Designing a nanobody against a Leptospira Cro/C1-type HTH DNA-binding domain protein

The surface covered by the binder is a mostly greasy patch, built from a loop rich in proline, isoleucine and leucine, with a helix end on one side and charged residues around the rim. The target is a Cro/C1-type HTH DNA-binding domain protein from Leptospira, and proteins with this fold commonly bind DNA. The binder is a nanobody, a single antibody domain that makes its contacts mainly through three loops, CDR1, CDR2 and CDR3. Structures and binding verdicts alike are computed here; nothing was measured.

Target sequence: MKDKLEKLLEALSMTKSEFADEYGIHRSTLSEMFSGRVSRLPDPVISRLIIEKNLNATWWHTGTGPILKPFEHQSSDAVKSLALIGKMNRRPKLKKLIDLIVGIEEEYYEQIEAILKTFRK
Starting binder sequence: QVQLQESGGGLVQAGGSLRLSCAASGNIFSTDSMGWYRQAPGKEREFVAAIYSGGSTDYADSVKGRFTISRDNAKNTVYLQMNSLKPEDTAVYYCASFQSDYWGQGTQVTVSS

A model of the two together, with the target as the first chain:
């Protein structure tokens, strides 16, 4: 597991500390993961990696295929919705913007969309 | 509005080389995990190569040793160098941004025997 986890973190450009903080992993458990003494990640961590970071589950379990794969190849509509909720939870400014939009009358949505598109060139 | 634009496709004889480019624009950055996929007529789109945010790469077994993915972040562009091309490499090649879930419109590569 150590070699796979190192490859995954390198692919994601994440440090071991960032990984532990993001997924709520205690430092002693983190040390055991990279010493090779821990044989698996908790299922909730694996699920979050697939949803939030594009982890290829086939690669994780079998070593075949790319480490990451595009979101559309992994996702049903339900998984895409969970990923959006996850982004909102990690990005308080995004959540605040979404809350503001919910309070606006739908007749203004076309104008809001036009403004937002100017930032998405 | 196009956010990923492929170029560099064309007709080439077997054994030849092509270099594909994928120019990213707008909210898409070549420093994100990026990849190339291809689709031959009547087949499903298949993985070709990826370059990840951390700089590591992956390749499909069928192209290992012949294709090289790279990027130039100053130009916000990802490349696929395709050497020793075979008729089996004939397909439309698509660039993808994994994080933003955007795909390009594709560029045709045709390898004649």

Numbering simply runs along each chain. In the starting model, the binder's Tyr52 in CDR2 packs against the target's Ala11, Ile67 and Leu68, and its side chain hydrogen-bonds to the backbone of Ile67. Ser53 and Gly54 pair backbone to backbone with the target's Ala11. Asp58 rests on Pro66 and bonds to the backbone of Ile67. In CDR3, Phe98 covers Leu68 and Pro70, while Asp101 reaches Phe71 and Glu72. The framework residues Tyr37, Phe47 and Trp103 add contacts with Pro66, Pro70 and Glu72.

Each mutant below carries two changes, made on the best design so far. A result therefore belongs to the pair, not to either change alone.

Mutant 1. Once the p.Tyr52Phe/p.Gly54Pro variant is adopted, the binder is predicted to bind the target far more loosely. The starting design stays the best so far. Both changes are in CDR2, where Tyr52 grips the target's Ala11, Ile67 and Leu68 and Gly54 pairs with Ala11. The model finds no trustworthy placement for either new residue. One likely factor is that phenylalanine lacks the hydroxyl group tyrosine uses to bond to Ile67.

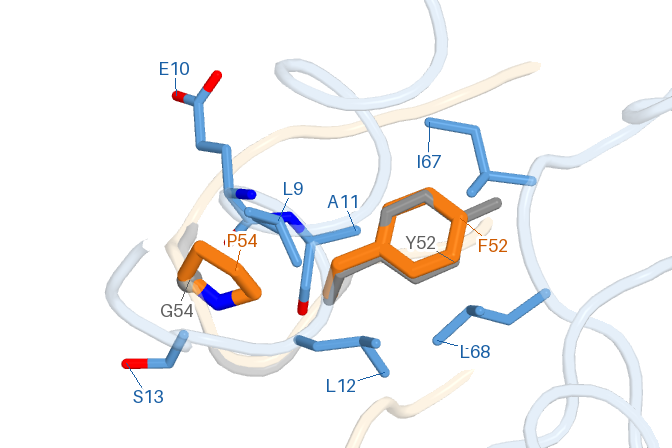
Close-up of p.Tyr52Phe/p.Gly54Pro laid onto the earlier design's pose, with old side chains gray, new ones orange, and the target's Leu9, Glu10, Ala11, Leu12, Ser13, Ile67 and Leu68 blue. These views use one predicted model apiece and draw its polar contacts as dashes; the discussion ignores those that don't recur across predictions.

Mutant 2. The binder bearing p.Asn27Tyr/p.Ser53Ala is predicted to outperform the running best, and it becomes the best design so far. Asn27, in CDR1, only grazes the target's Arg120, and Tyr27 has no lasting contact. In CDR2, Ala53 keeps the backbone pairing with Ala11 that Ser53 made. That bond does not need the serine side chain, which may be why the change is tolerated, but the contacts do not explain the gain.

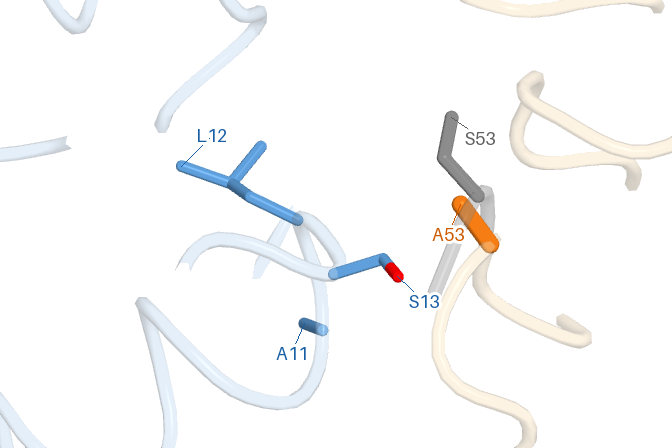
Close-up of p.Ser53Ala, with the target's Ala11, Leu12 and Ser13.

Mutant 3. If we introduce p.Gly54Asn/p.Phe98Glu, what we will see, by prediction, is far looser binding. The best design so far is unchanged. Gly54 pairs with the target's Ala11 through its backbone. Phe98, in CDR3, lies on Leu68, Lys69 and Pro70, and its backbone bonds to Asn54. Neither replacement can be placed reliably. Glutamate is charged, so it probably suits the greasy Leu68 and Pro70 poorly.

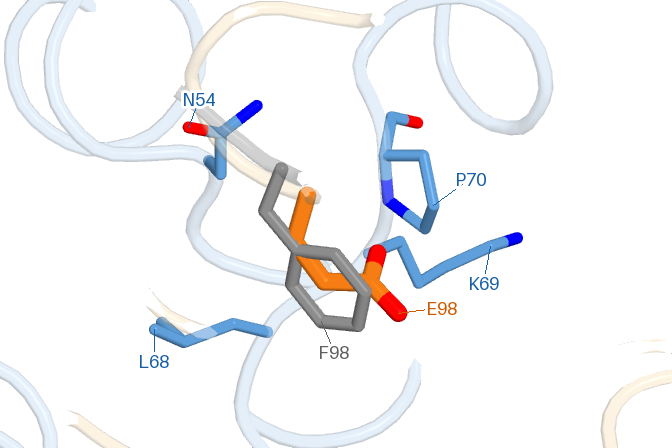
Close-up of p.Phe98Glu laid onto the earlier design's pose, with the target's Asn54, Leu68, Lys69 and Pro70.

Mutant 4. Probably, p.Gly54Ile/p.Phe98Leu leaves the binder binding the target less tightly, so the model predicts, and the best design so far stands. Ile54 now packs against the target's Glu10, and Gly54's pairing with Ala11 is gone. Leu98 keeps its backbone bond to Asn54 and its contact with Pro70 but loses Leu68 and Lys69. The pose shifts, Ala53 loses its pairing with Ala11, and Asp58 loses Pro66 and Ile67. New bonds from Ser33 to Ala11 and from Asp101 to Asn54 apparently do not make up for this.

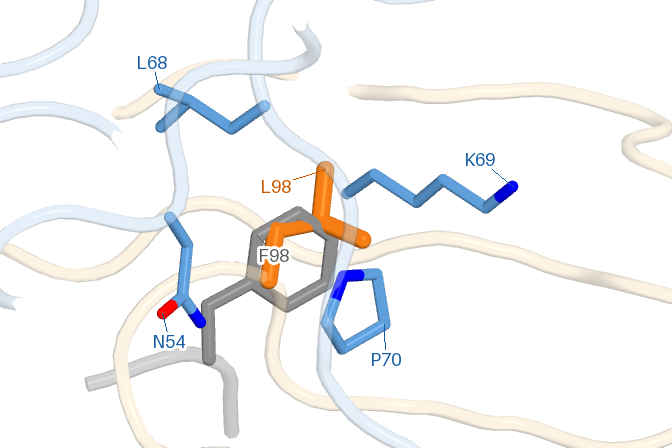
Close-up of p.Phe98Leu, with the target's Asn54, Leu68, Lys69 and Pro70.

Mutant 5. Once the p.Phe98Ile/p.Tyr102Trp variant is adopted, the binder is predicted to bind the target more tightly. It becomes the best design so far. Both changes are in CDR3. Ile98 keeps everything Phe98 had: the backbone bond to Asn54 and the packing on Leu68, Lys69 and Pro70. Tyr102 gives up a hydrogen bond to Arg120, and Trp102 has no steady partner. As the pose shifts, Gln99 packs on Asn54 and Leu68 and the backbone of Ser100 bonds to Lys80, while Trp103 loses Glu72 and His73. These new CDR3 contacts may account for the gain.

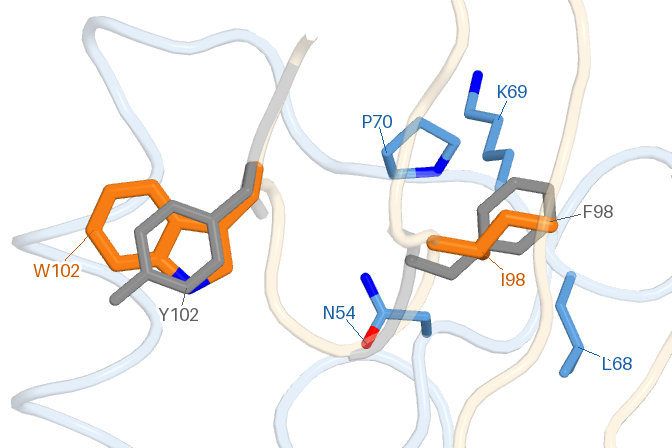
Close-up of p.Phe98Ile/p.Tyr102Trp, the old binder laid onto the new pose, with the target's Asn54, Leu68, Lys69 and Pro70.

Mutant 6. The binder bearing p.Tyr27Val/p.Tyr52His is predicted to underperform the running best by a wide margin, so the best design so far is kept. Tyr27 only brushes the target's Lys117. Tyr52 holds Ala11, Ile67 and Leu68 and bonds to the backbone of Ile67. The model places neither new side chain with confidence. Histidine is smaller and more polar than tyrosine, so it probably covers this greasy patch less well.

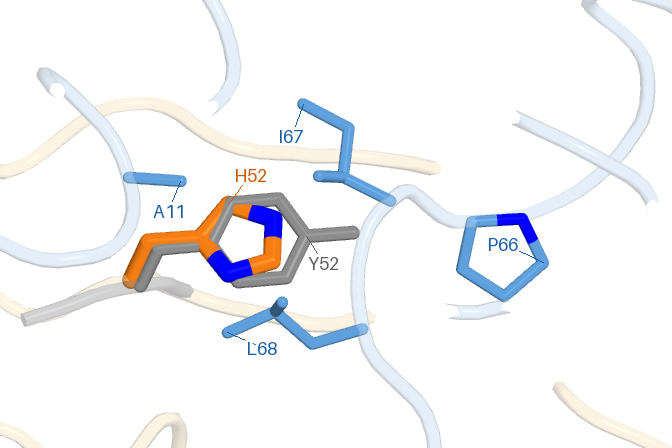
Close-up of p.Tyr52His laid onto the earlier design's pose, with the target's Ala11, Pro66, Ile67 and Leu68.

Mutant 7. If we introduce p.Ser33Ala/p.Ser56Arg, what we will see is, by prediction, far looser binding. Neither change is carried forward. Ser33, in CDR1, lightly touches the target's Ala11 and Leu68, and Ala33 touches only Leu68. Ser56, in CDR2, sits lightly by Glu10 and Ala11. Arg56 packs on Lys7, Glu10 and Ile67, and its positive charge close to that of Lys7 is a plausible cost. Gly54 also loses Ala11, Ser100 loses Lys80, and Asp101 loses Ser76.

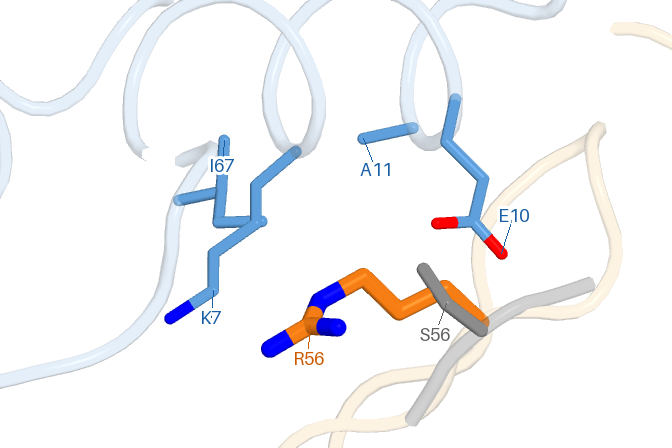
Close-up of p.Ser56Arg, with the target's Lys7, Glu10, Ala11 and Ile67.

Mutant 8. Probably, p.Gly54Glu/p.Gly55Pro leaves the binder binding the target far less tightly, according to the model. The best design so far remains. Gly54 pairs with the target's Ala11, whereas its CDR2 neighbor Gly55 has no steady contact. Neither replacement gets a dependable pose. Glutamate brings a bulky, charged side chain to a spot where glycine has none, which may be hard to fit.

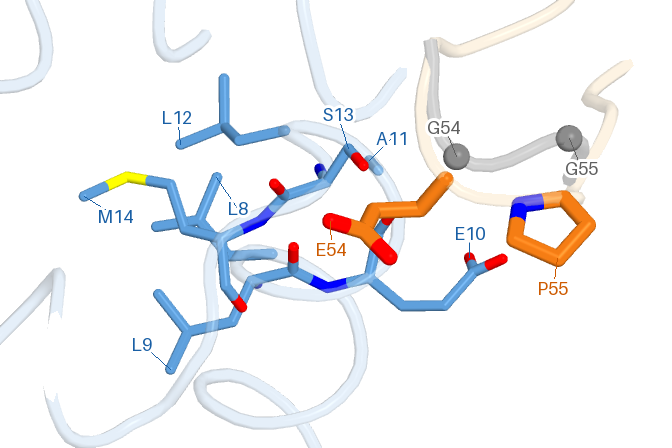
Close-up of p.Gly54Glu/p.Gly55Pro laid onto the earlier design's pose, with the target's Leu8, Leu9, Glu10, Ala11, Leu12, Ser13 and Met14.

Mutant 9. Once the p.Ser33Leu/p.Gly54Pro variant is adopted, the binder is predicted to bind the target far more loosely. The best design so far is retained. Ser33 makes light contact with the target's Ala11 and Leu68, and Gly54 pairs with Ala11. The position of both new residues is uncertain in the model. Leucine is much larger than serine and may crowd this close spot.

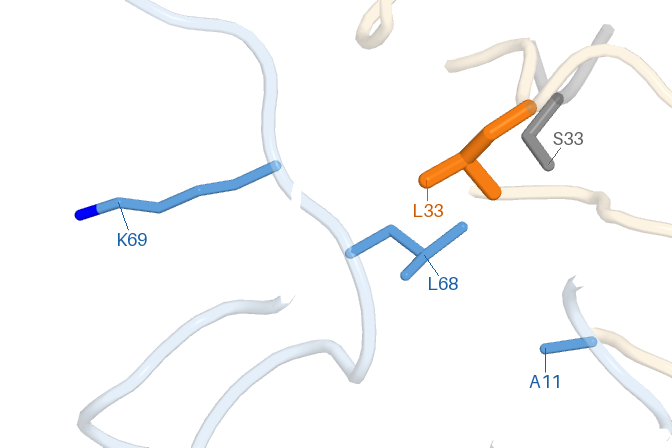
Close-up of p.Ser33Leu laid onto the earlier design's pose, with the target's Ala11, Leu68 and Lys69.

Mutant 10. The binder bearing p.Gly55Ala/p.Ser100Arg is predicted to perform much like the running best. It is not carried forward. Ala55, like Gly55, has no steady contact. In CDR3, Ser100 gives up its backbone bond to the target's Lys80, and Arg100 only skims that residue. Meanwhile the backbone of Gln99 bonds to Lys80, Asp101 forms a salt bridge with it, and Phe29 packs on Arg120, although Gln99 leaves Leu68. The gains and losses may roughly cancel.

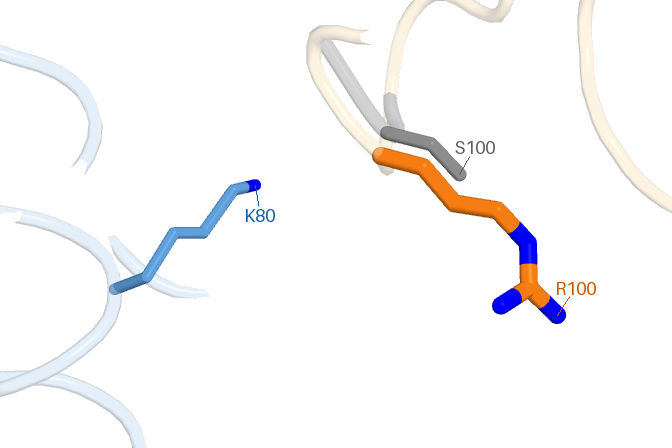
Close-up of p.Ser100Arg, with the target's Lys80.

Mutant 11. If we introduce p.Ser33Gln/p.Ile98Leu, what we will see is far looser binding, the model predicts. The best design so far does not change. Ser33 lightly meets the target's Ala11 and Leu68. Ile98 packs on Leu68, Lys69 and Pro70, with a backbone bond to Asn54. Neither new residue is placed reliably, so the contacts cannot say which change does the harm.

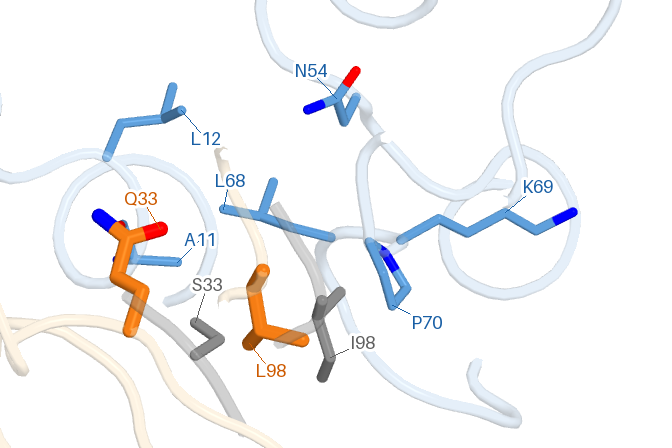
Close-up of p.Ser33Gln/p.Ile98Leu, with the target's Ala11, Leu12, Asn54, Leu68, Lys69 and Pro70.

Mutant 12. Probably, p.Ser100Asp/p.Asp101Leu leaves the binder binding the target far less tightly, again as a prediction. The best design so far holds. Asp100 trades Ser100's backbone bond to the target's Lys80 for a salt bridge with Arg90. Asp101 had bonded to Ser76 and the backbone of Phe71 and packed on Phe71, Ser76 and Lys80. Leu101 touches only Phe71 and Ala83, and its side chain cannot hydrogen-bond, a likely part of the loss. The shifted pose also drops the bonds of Gly54 to Ala11 and Ile98 to Asn54.

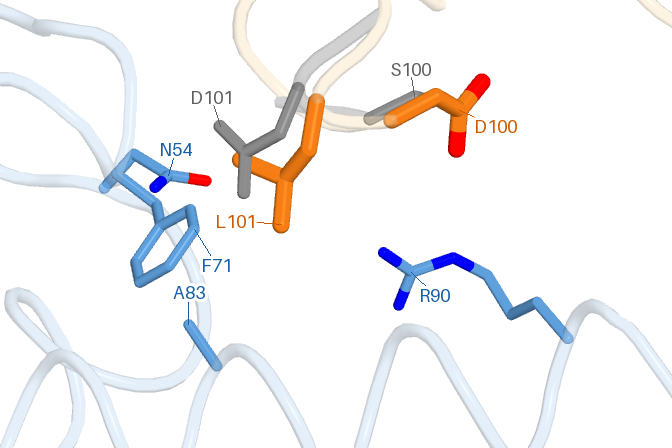
Close-up of p.Ser100Asp/p.Asp101Leu, the old binder laid onto the new pose, with the target's Asn54, Phe71, Ala83 and Arg90.

Mutant 13. Once the p.Ile28Met/p.Asp58Asn variant is adopted, the binder is predicted to bind the target far more loosely. Neither change is kept. Ile28, in CDR1, scarcely meets the target's Arg120. Asp58, in CDR2, packs on Pro66 and bonds to the backbone of Ile67. The model is unsure where both replacements sit. Asparagine is close to aspartate in size but lacks its charge, and the contacts do not show why the pair fares so badly.

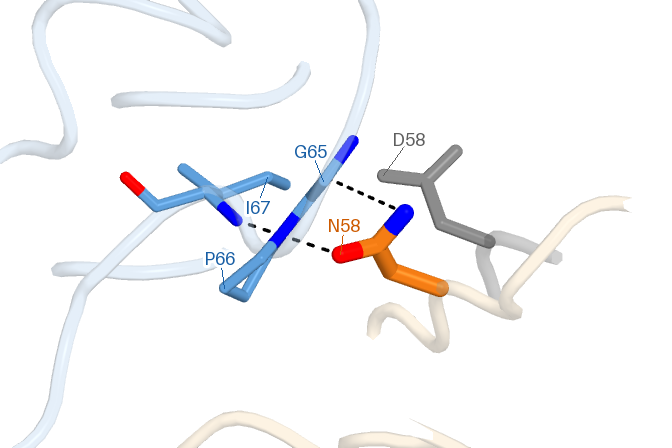
Close-up of p.Asp58Asn, with the target's Gly65, Pro66 and Ile67.

Mutant 14. The binder bearing p.Ser33Leu/p.Ser56Asn is predicted to underperform the running best by a large margin. The best design so far stays in place. Both serines make only light contact, Ser33 with the target's Ala11 and Leu68, Ser56 with Glu10 and Ala11. Neither replacement has a clear position. Both are larger than serine, so crowding is possible.

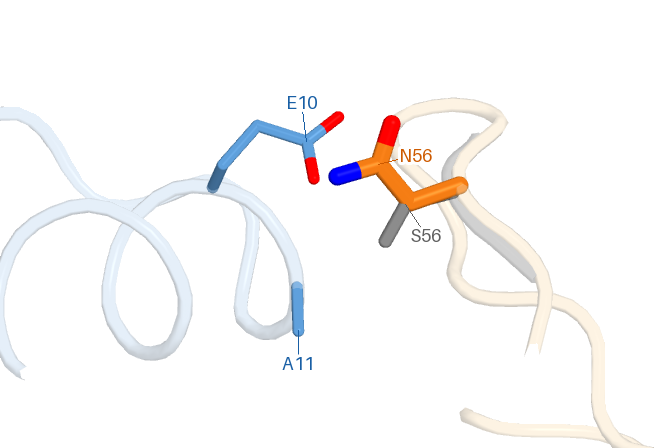
Close-up of p.Ser56Asn laid onto the earlier design's pose, with the target's Glu10 and Ala11.

Mutant 15. If we introduce p.Tyr27Asn/p.Gln99Val, what we will see is tighter binding, by prediction. This becomes the best design so far. Asn27, the residue the starting design had, makes no steady contact, and Tyr27 only grazed the target's Lys117. In CDR3, Gln99 leaves Asn54 and Leu68, and Val99 packs on Lys53 while its backbone bonds to Arg90. As the pose shifts, the binder's Tyr37 and Arg45 both reach His73, while Ser100 loses Lys80 and Asp101 loses Ser76. The new contacts with Arg90 and His73 may outweigh those losses.

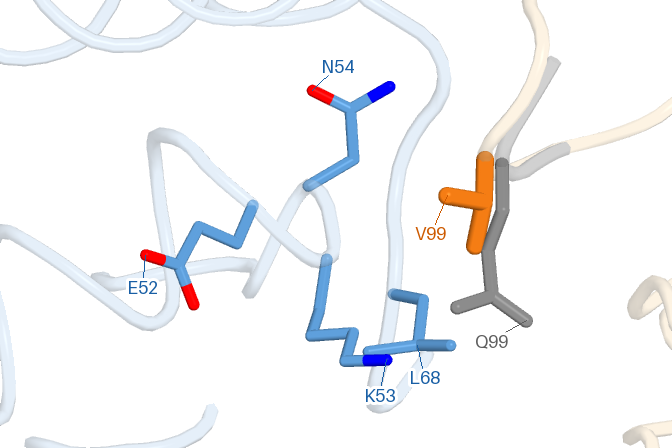
Close-up of p.Gln99Val, the old binder laid onto the new pose, with the target's Glu52, Lys53, Asn54 and Leu68.

Mutant 16. Probably, p.Ser56Ile/p.Ile98Leu leaves the binder binding the target less tightly, the model suggests. The best design so far is unchanged. Ile56 packs on the target's Glu10, as Ser56 did, and adds Ala11. Leu98 keeps Pro70 and the backbone bond to Asn54 but loses Leu68 and Lys69. Tyr37 and Arg45 also let go of His73. Those lost contacts may outweigh new ones to Lys80 and Arg120.

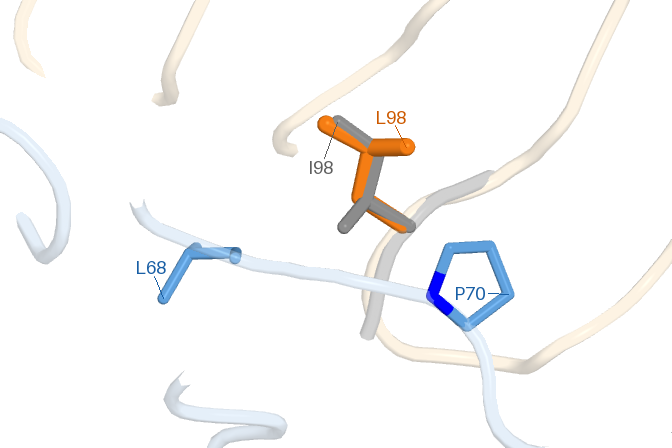
Close-up of p.Ile98Leu, the old binder laid onto the new pose, with the target's Leu68 and Pro70.

Mutant 17. Once the p.Val99Ile/p.Asp101Leu variant is adopted, the binder is predicted to bind the target far more loosely. The best design so far stands. Ile99 still packs on the target's Lys53 and adds Leu68, but its backbone bonds to Asn54 instead of Arg90. Asp101 had a salt bridge with Arg90 and bonds to Asn54, Phe71 and Arg91. Leu101 packs widely, from Asn54 to Lys80, yet it has no charge to pair with Arg90, a probable cost. Tyr37 and Arg45 lose contacts with His73, and Gly54 loses Ala11.

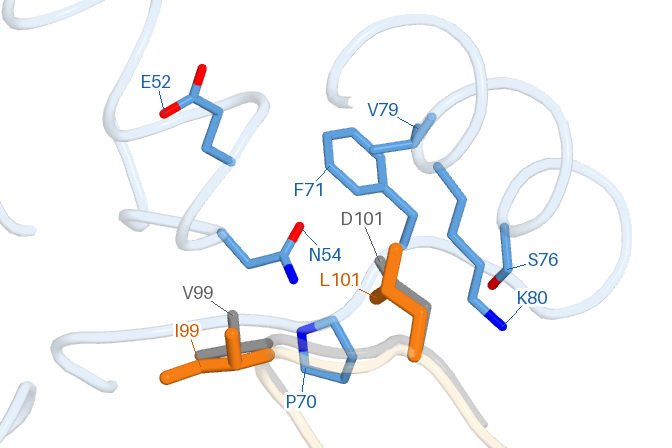
Close-up of p.Val99Ile/p.Asp101Leu, the old binder laid onto the new pose, with the target's Glu52, Asn54, Pro70, Phe71, Ser76, Val79 and Lys80.

Mutant 18. The binder bearing p.Gly54Asp/p.Ser100Asp is predicted to underperform the running best by far. The best design so far is kept. Gly54 pairs with the target's Ala11, and the backbone of Ser100 bonds to Arg91. The model settles on no firm position for either aspartate. At position 54, a charged side chain replaces none at all, which may be difficult to accommodate.

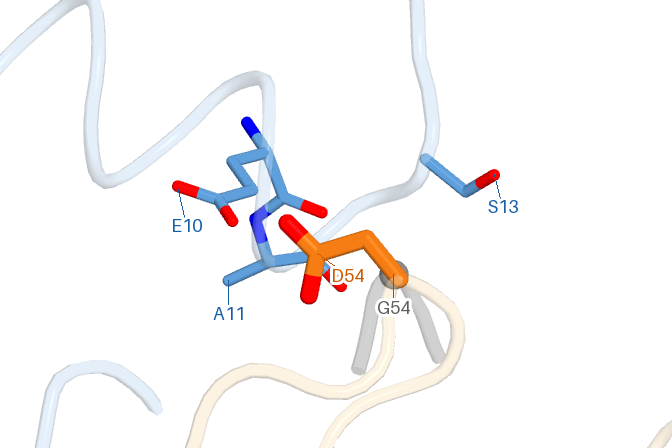
Close-up of p.Gly54Asp laid onto the earlier design's pose, with the target's Glu10, Ala11 and Ser13.

The overall best is therefore mutant 15, predicted to bind far better than the starting design. It differs from the start by p.Ser53Ala, p.Phe98Ile, p.Gln99Val and p.Tyr102Trp.

Final binder sequence: QVQLQESGGGLVQAGGSLRLSCAASGNIFSTDSMGWYRQAPGKEREFVAAIYAGGSTDYADSVKGRFTISRDNAKNTVYLQMNSLKPEDTAVYYCASIVSDWWGQGTQVTVSS

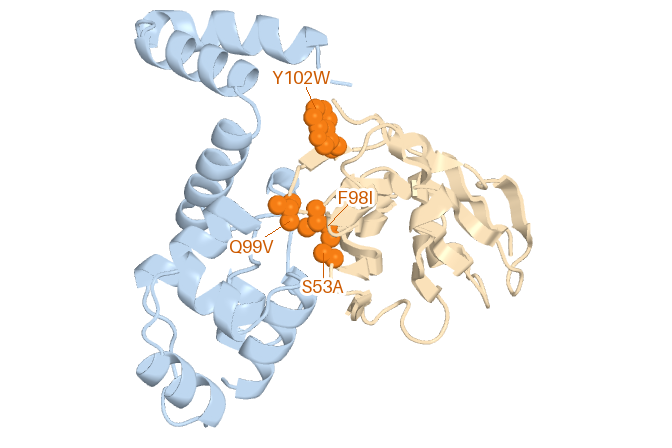
The whole final complex, with the target pale blue, the binder pale orange, and the side chains that differ from the start as orange spheres.

What this target wants from a binder

The predictions favor a CDR2 that lies close to the target's Ala11 and its greasy loop. Tyr52 is best left alone, since it combines an aromatic ring with a hydrogen bond to Ile67, and the pairs containing phenylalanine or histidine there both fared far worse. Position 54 favors glycine: proline, asparagine, isoleucine, glutamate and aspartate all came in losing pairs. Position 53 can be alanine, because its backbone makes the bond. Small serines look safest at 33 and 56, and aspartate at 58, though every test there included a second change.

In CDR3, position 98 favors isoleucine over the target's Leu68, Lys69 and Pro70. Leucine lost in every pair that contained it, and glutamate did too. Valine suits position 99 beside Lys53. Aspartate at 101 answers the positive charge of Arg90, and both pairs with leucine there were predicted to be far weaker. Position 100 works through its backbone; arginine was tolerated in one pair, but aspartate was in two losing ones. Trp102 packs on Arg91 in the final model, though its own share of the gain is unknown.

The framework contributes too: Tyr37 and Arg45 reach His73, Phe47 covers Pro66, and Trp103 meets Pro70, Glu72 and His73. None of these four was varied, so keeping them is only a cautious default. Above all, the predictions advise against bulk at position 54, charge at position 98 and the loss of the acid at position 101.